Designing a minibinder against a Vibrio helix-turn-helix regulator

The target is a helix-turn-helix transcriptional regulator from Vibrio, or possibly one domain of it: MAKNQYARTLYLITLNTQKVNQEMLDALKLLCVNVPIVTPEEISLHYQEYKHKILLLSYGEHQALRQALSPIQITEQRFEVVLFDVPKRLTTHELLGFGRLRGVFYQGMPTAEMAVSLADIINGRIRFPEHVSEQLINYWQAKLHQEIPHPFPMLSQRETEILRNLCSASSNTELADTLFISELTVKSHLYNIYKKLNVKNRVEAIEWAKQTLRL

The starting binder has 64 residues and three helices: DRARRRRLRRAAYRLLQELIRRGVVDKQEAAELFLAAEAAFNSDDPDYVDELMDEARERLRARR

A model of the two together, with the target as the first chain:
Amino acid sequence: MAKNQYARTLYLITLNTQKVNQEMLDALKLLCVNVPIVTPEEISLHYQEYKHKILLLSYGEHQALRQALSPIQITEQRFEVVLFDVPKRLTTHELLGFGRLRGVFYQGMPTAEMAVSLADIINGRIRFPEHVSEQLINYWQAKLHQEIPHPFPMLSQRETEILRNLCSASSNTELADTLFISELTVKSHLYNIYKKLNVKNRVEAIEWAKQTLRL
Amino acid sequence: DRARRRRLRRAAYRLLQELIRRGVVDKQEAAELFLAAEAAFNSDDPDYVDELMDEARERLRARR
Repeated sequence: MAKNQYARTLYLITLNTQKVNQEMLDALKLLCVNVPIVTPEEISLHYQEYKHKILLLSYGEHQALRQALSPIQITEQRFEVVLFDVPKRLTTHELLGFGRLRGVFYQGMPTAEMAVSLADIINGRIRFPEHVSEQLINYWQAKLHQEIPHPFPMLSQRETEILRNLCSASSNTELADTLFISELTVKSHLYNIYKKLNVKNRVEAIEWAKQTLRL
Repeated sequence: DRARRRRLRRAAYRLLQELIRRGVVDKQEAAELFLAAEAAFNSDDPDYVDELMDEARERLRARR
């Protein structure tokens, strides 16, 4: 039986195999799995031979490494990435630029902790700091609202304010007084609200608000 | 071709949403799957998108 328990192959990719971060080398020594240290040229020559490839990338080298790998588009397609020696929290745009991330290790991460995290990643686990996971989930949820019809209509702040007050106001005149706008402006906003909620009238809008907003 | 990419992106996002809704994936897994989806849609490799979609469907079937 082949050793199919770890079908994921981890490579430390670097521009210079003789100038590798010492903390990472120490972590690799603690790891009971052989992790080849390779250049972009070596990976490019053997790209088609590897089924599940995890690239261990230093943040300090990442731009140069991605440029060197660009001709074969490895970072955009099938490689999974572990980023290490990260000096500070990254923007969402930066995180998205690494493709399929499996882990993010900040500077100062203890060597033993790195080794354990790498072993987990080889076994198929994800090792993100909690704030990275939250950051990505928040971004995804915002993007989902753009790509799939929102279960709630996208009301403006003013429209939302009007809808909240609609349940307690007895008339458009009262609503206009409460919000310090004209009754004509209230009618215009209500027309847009009804259209966006796909309701026909005030009664239906109030029902929608009670069910959805828990008013 | 642009319309096709939008349809595939929507389908992938619906599958990811379903995985989260059913509790099949934890927070870290959901974040990674989202990164994988974004990488796949920025890729010119159609097999990558299909593999991601198959992975998501398999997780839904395997769970519970």

Nothing here rests on binding measurements, and every structure and effect is predicted.

The site combines a helical stretch of the target, running from E130 to E147, with neighbouring loops. The binder's first helix lays Y13, L16, Q17 and I20 against target W140. Its second helix sets A31, F34 and L35 into a largely hydrophobic surface that includes target L96, L101, F128, L136 and Y139. Further along, binder E32, D45 and E51 form salt bridges with target arginines. Each variant is made from the best design so far, called the working design, and compared with it.

Variant 1. In this binder, Q28N is not predicted to alter binding appreciably. Binder Q28, in helix 2, rests against target I126 and F128 and hydrogen-bonds to the F128 backbone. The shorter asparagine still touches I126 but bonds to the I126 backbone and to S133. One set of polar contacts appears to substitute for another, and Q28 stays.

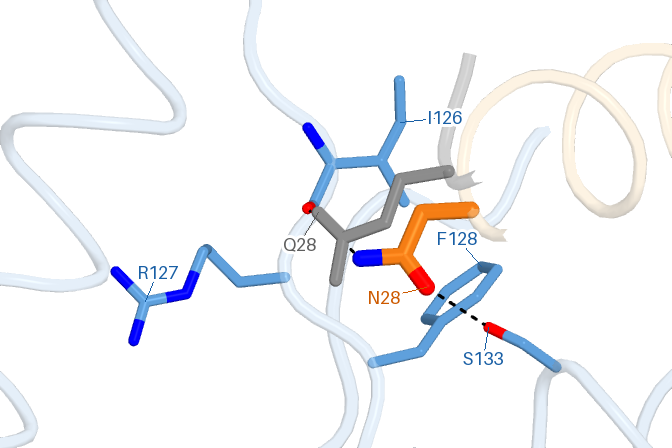
Q28N beside target I126, R127, F128 and S133, with the old side chain gray, the new one orange and target residues blue. In every panel, a dashed line is a polar contact in that particular model; the description keeps to bonds found in a majority of the models.

Variant 2. The binder is altered by R9Q, and its modelled grip stays much as it was. R9, in helix 1, leans on target E147 but lies near the like charge of K143. Glutamine removes that repulsion and only grazes K143. The binder shifts, so that its Y13 and E38 gain polar contacts with K143 while its K27 loses packing against target S133 and E134. These changes seem to cancel, and R9 remains.

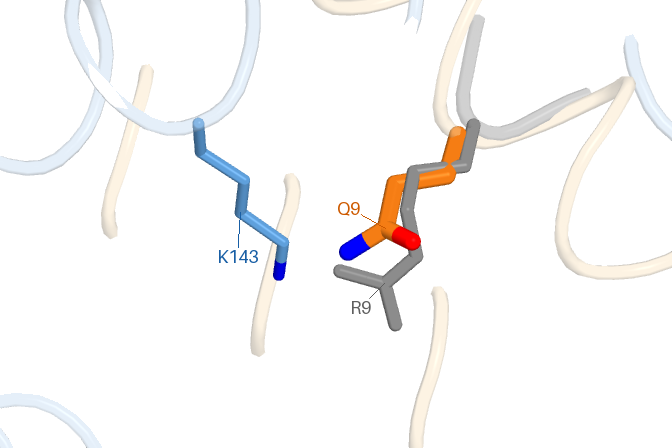
R9Q near target K143, with the old binder laid onto the new pose.

Variant 3. Grafting R10A onto the working design leaves its predicted grip essentially unchanged. R10, in helix 1, only brushes target E147 and I148, whereas alanine settles against I148. Elsewhere, binder S43 meets target E76, while binder Y13 and K27 lose some packing. The long side chain seems to contribute little here, and the replacement is not adopted.

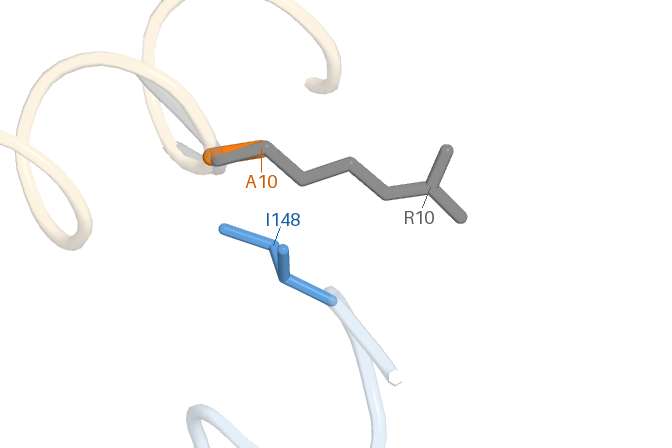
R10A beside target I148, with the old binder laid onto the new pose.

Variant 4. Predicted affinity after L35A and D45T stands far below that of the working design. L35, in helix 2, nestles among target L96, L101, F128 and L136, and D45, in a binder loop, pairs with target R78. The variant cannot be placed reliably on the target. Lost hydrophobic bulk and lost charge are both plausible causes, but this pair cannot separate them. Both are discarded.

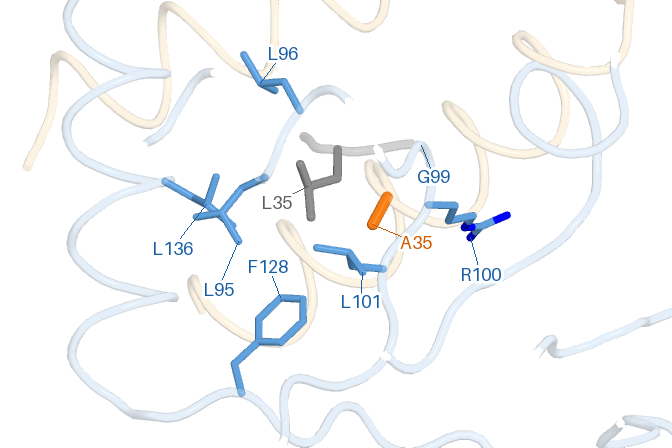
L35A among target L95, L96, G99, R100, L101, F128 and L136, with the variant laid onto the earlier design's pose.

Variant 5. Applied to the working design, E32I is computed to be roughly binding-neutral. E32, in helix 2, forms salt bridges with target R100 and R102. Isoleucine gives these up, keeps contact with R102 and I126, and reaches F128. Hydrophobic contact may compensate for the lost charge pairing, so an acid does not appear essential here. E32 is retained.

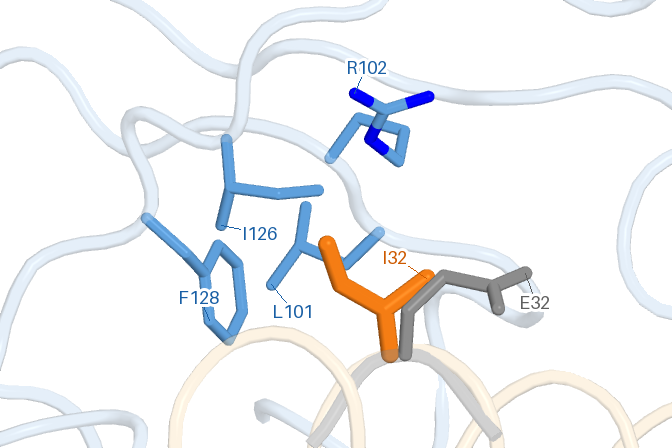
E32I beside target L101, R102, I126 and F128, with the old binder laid onto the new pose.

Variant 6. In this binder, L35G sharply reduces predicted binding. Glycine removes the whole side chain from the target's hydrophobic patch, and no dependable bound arrangement emerges. Position 35 is tested alone here, so the leucine evidently matters. An unfilled patch would also explain variant 4, though glycine may additionally destabilize the helix. L35 stays.

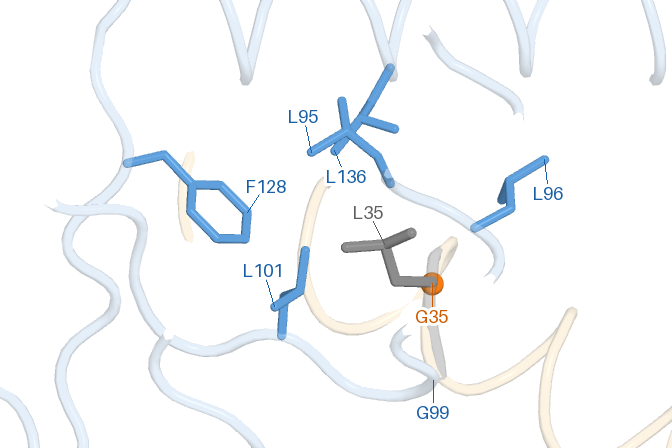
L35G among target L95, L96, G99, L101, F128 and L136, with the variant laid onto the earlier design's pose.

Variant 7. The binder is altered by D47Q, which leaves its expected hold about the same. Position 47, in helix 3, makes only glancing contact with target R78 as either aspartate or glutamine. Its charge is probably too peripheral to matter, and the working design keeps D47.

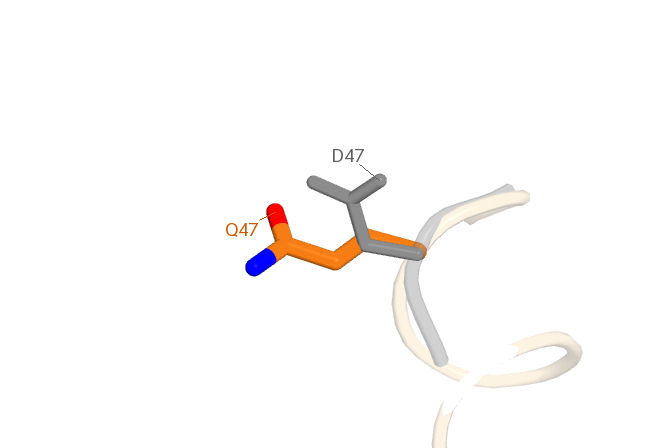
D47Q, with the old binder laid onto the new pose and no target residue close enough to be drawn.

Variant 8. Grafting R10H onto the working design makes little difference to its modelled grip. Like alanine, histidine rests on target I148, which arginine only skims. Binder A30 gains contact with target I137, while binder Q17 loses contact with W140. With such different side chains faring alike, position 10 looks tolerant. R10 stays.

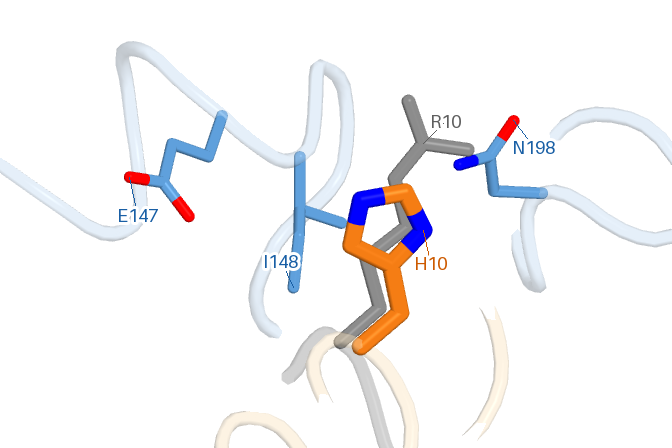
R10H near target E147, I148 and N198, with the old binder laid onto the new pose.

Variant 9. Computed affinity after E55F stands below that of the working design. E55, in helix 3, has only marginal contact with target R100, yet with phenylalanine the binder's placement becomes uncertain. So faint a contact does not explain the loss, though an acid may suit these arginine-rich surroundings better. The replacement is dropped.

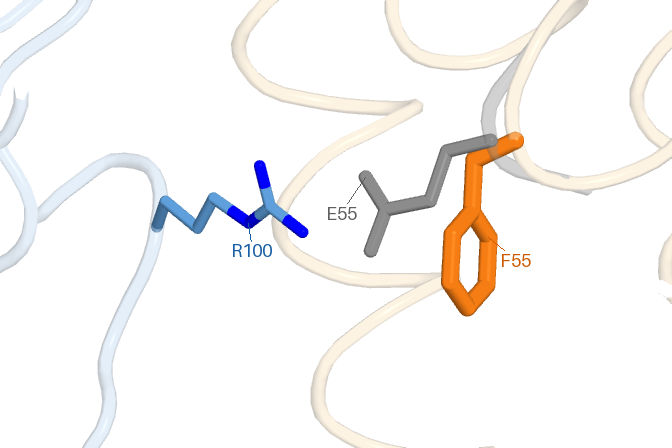
E55F near target R100, with the variant laid onto the earlier design's pose.

Variant 10. Applied to the working design, L16A with D47P is predicted to disfavor binding. Binder L16 helps cover target W140, while D47 lies at the fringe near R78. No trustworthy complex is obtained. Alanine may leave W140 less covered, and proline may disturb helix 3 in a way glutamine does not. Neither can be blamed alone, and neither is kept.

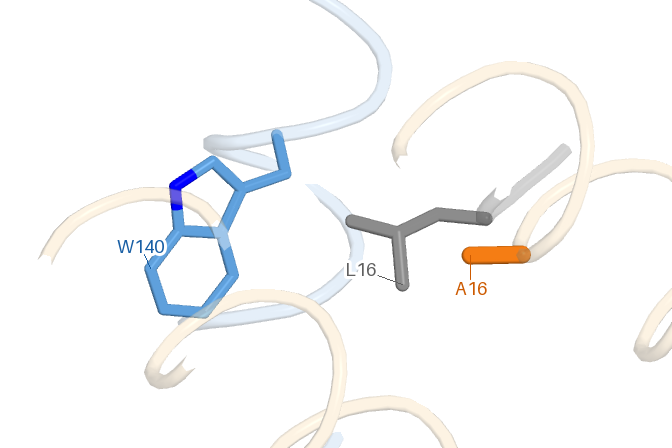
L16A beside target W140.

Variant 11. In this binder, A36W boosts predicted binding. A36, in helix 2, touches target R100, and tryptophan meets the same residue with a much broader surface. An aromatic ring can lie against arginine's flat, positive end, which may account for the gain. Binder E38 also forms a salt bridge with target K143, although binder L35 loses contact with L96. This variant becomes the working design.

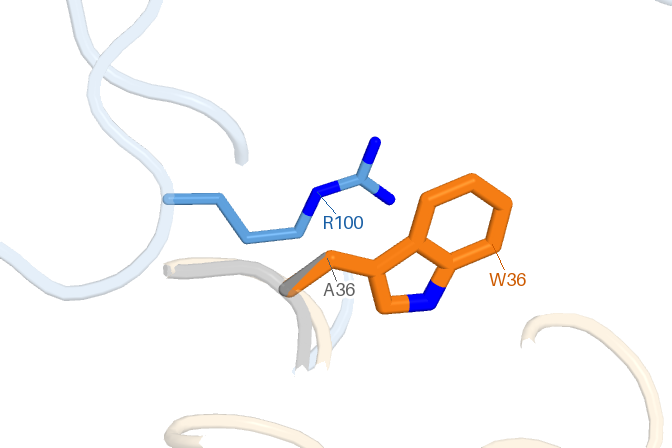
A36W beside target R100, with the old binder laid onto the new pose.

Variant 12. The binder is altered by W36Q, and its modelled grip is greatly loosened. Glutamine still reaches target R100, but it is flexible, polar and has no ring. Binder E38 loses its salt bridge to K143, while binder K27 gains one to target E130. The result suggests that the kind of surface offered to R100 matters more than merely touching it. W36 stays.

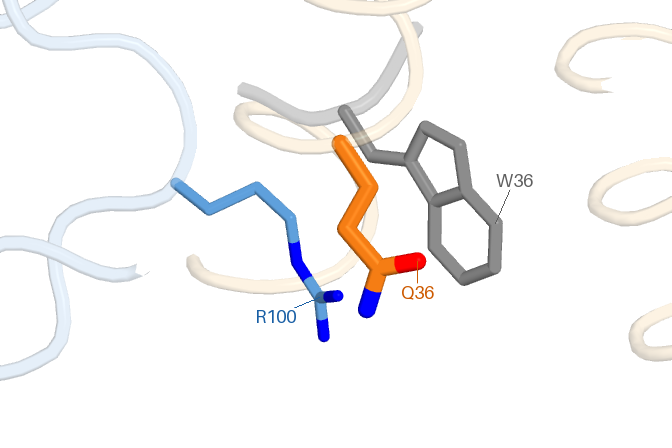
W36Q beside target R100.

Variant 13. Grafting A11E and W36Q together onto the working design loosens its predicted grip. Binder A11, in helix 1, grazes target Q211 and T212, whereas glutamate finds no lasting partner. Q36 again replaces the ring against R100 and, given variant 12, is the likely cause. The drop is smaller than with W36Q alone, hinting that A11E offsets some of it. The pair is not carried forward.

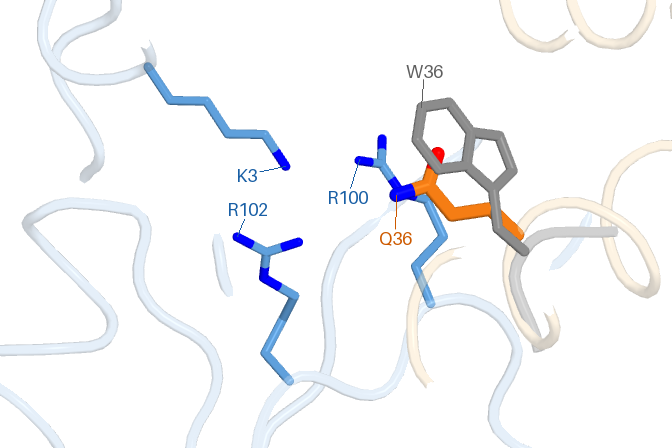
W36Q near target K3, R100 and R102.

Variant 14. Expected affinity after Q28N and E32N stands above that of the working design. N28 repeats its hydrogen bonds to target S133 and the I126 backbone. N32 trades the salt bridges with R100 and R102 for hydrogen bonds to target E80 and the L101 backbone. An amide can donate such bonds, which a charged glutamate cannot. Binder Y48 also gains a bond to R100, and binder R10 to the target E147 backbone. Q28N alone is neutral in the starting binder, but E32N is never tested alone, so the credit belongs to the pair. Both join the working design.

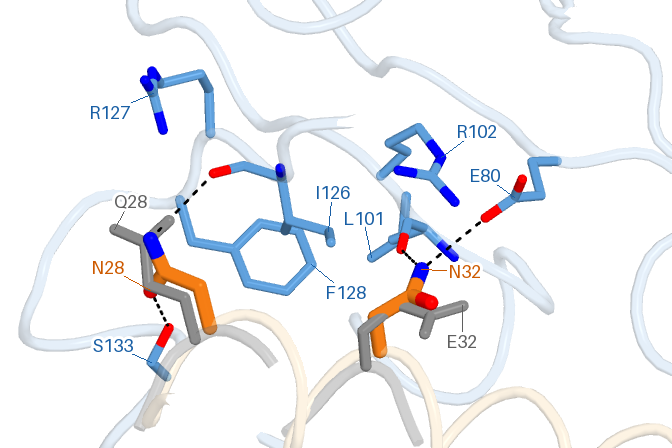
E32N and Q28N among target E80, L101, R102, I126, R127, F128 and S133.

Variant 15. Applied to the working design, A11E is predicted to favor binding. Neither alanine nor glutamate holds a persistent target contact in this background, and binder E51 loses some packing against target R78, so the contacts do not explain the gain. One possibility is that a negative charge steadies the arginine-rich first helix. E11 is carried forward.

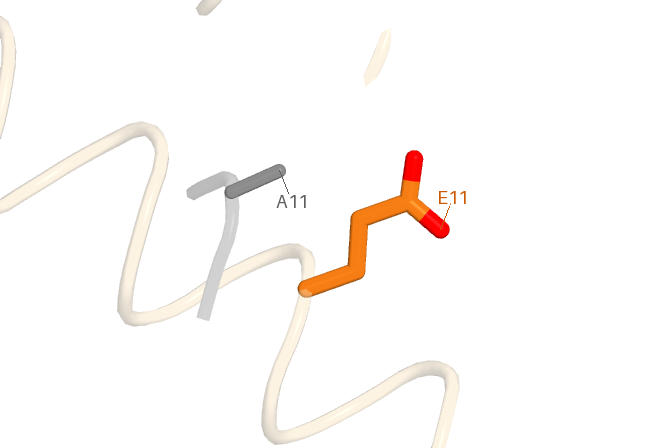
A11E, with no target residue close enough to be drawn.

The best design overall is variant 15, which carries A11E, Q28N, E32N and A36W. It is predicted to bind far better than the starting binder, and its interface is modelled with confidence.

Its sequence is: DRARRRRLRREAYRLLQELIRRGVVDKNEAANLFLWAEAAFNSDDPDYVDELMDEARERLRARR

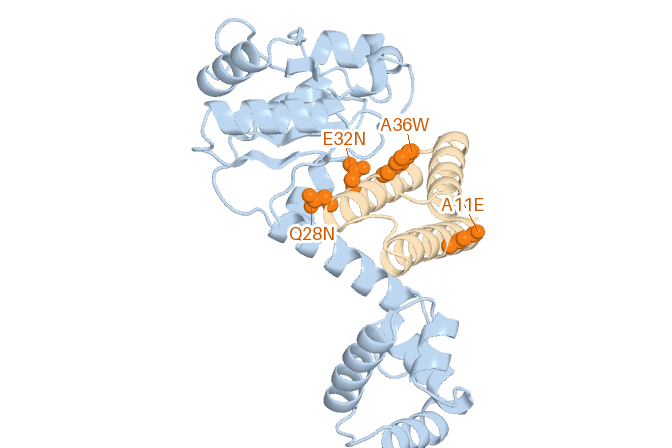
The whole final complex, with the target pale blue, the binder pale orange and the side chains that differ from the start as orange spheres.

For this target, the predictions favor a hydrophobic centre with a polar rim. Binder position 35 needs a substantial nonpolar side chain, such as leucine, against target L101 and L136, and position 36 does best with tryptophan against R100. Binder Y13, Q17, I20 and F34 surround target W140, and A31 sits against F128 and L136, although these positions are never varied. At the rim, paired asparagines at binder positions 28 and 32 supply hydrogen bonds to target backbone and side chains, while binder D45 and E51 pair with target R78. Glutamate is favored at position 11, apparently indirectly, and positions 9, 10 and 47 tolerate the single replacements tried. The predictions argue against stripping the side chain from position 35, exchanging W36 for glutamine, placing phenylalanine at 55, or combining L16A with D47P.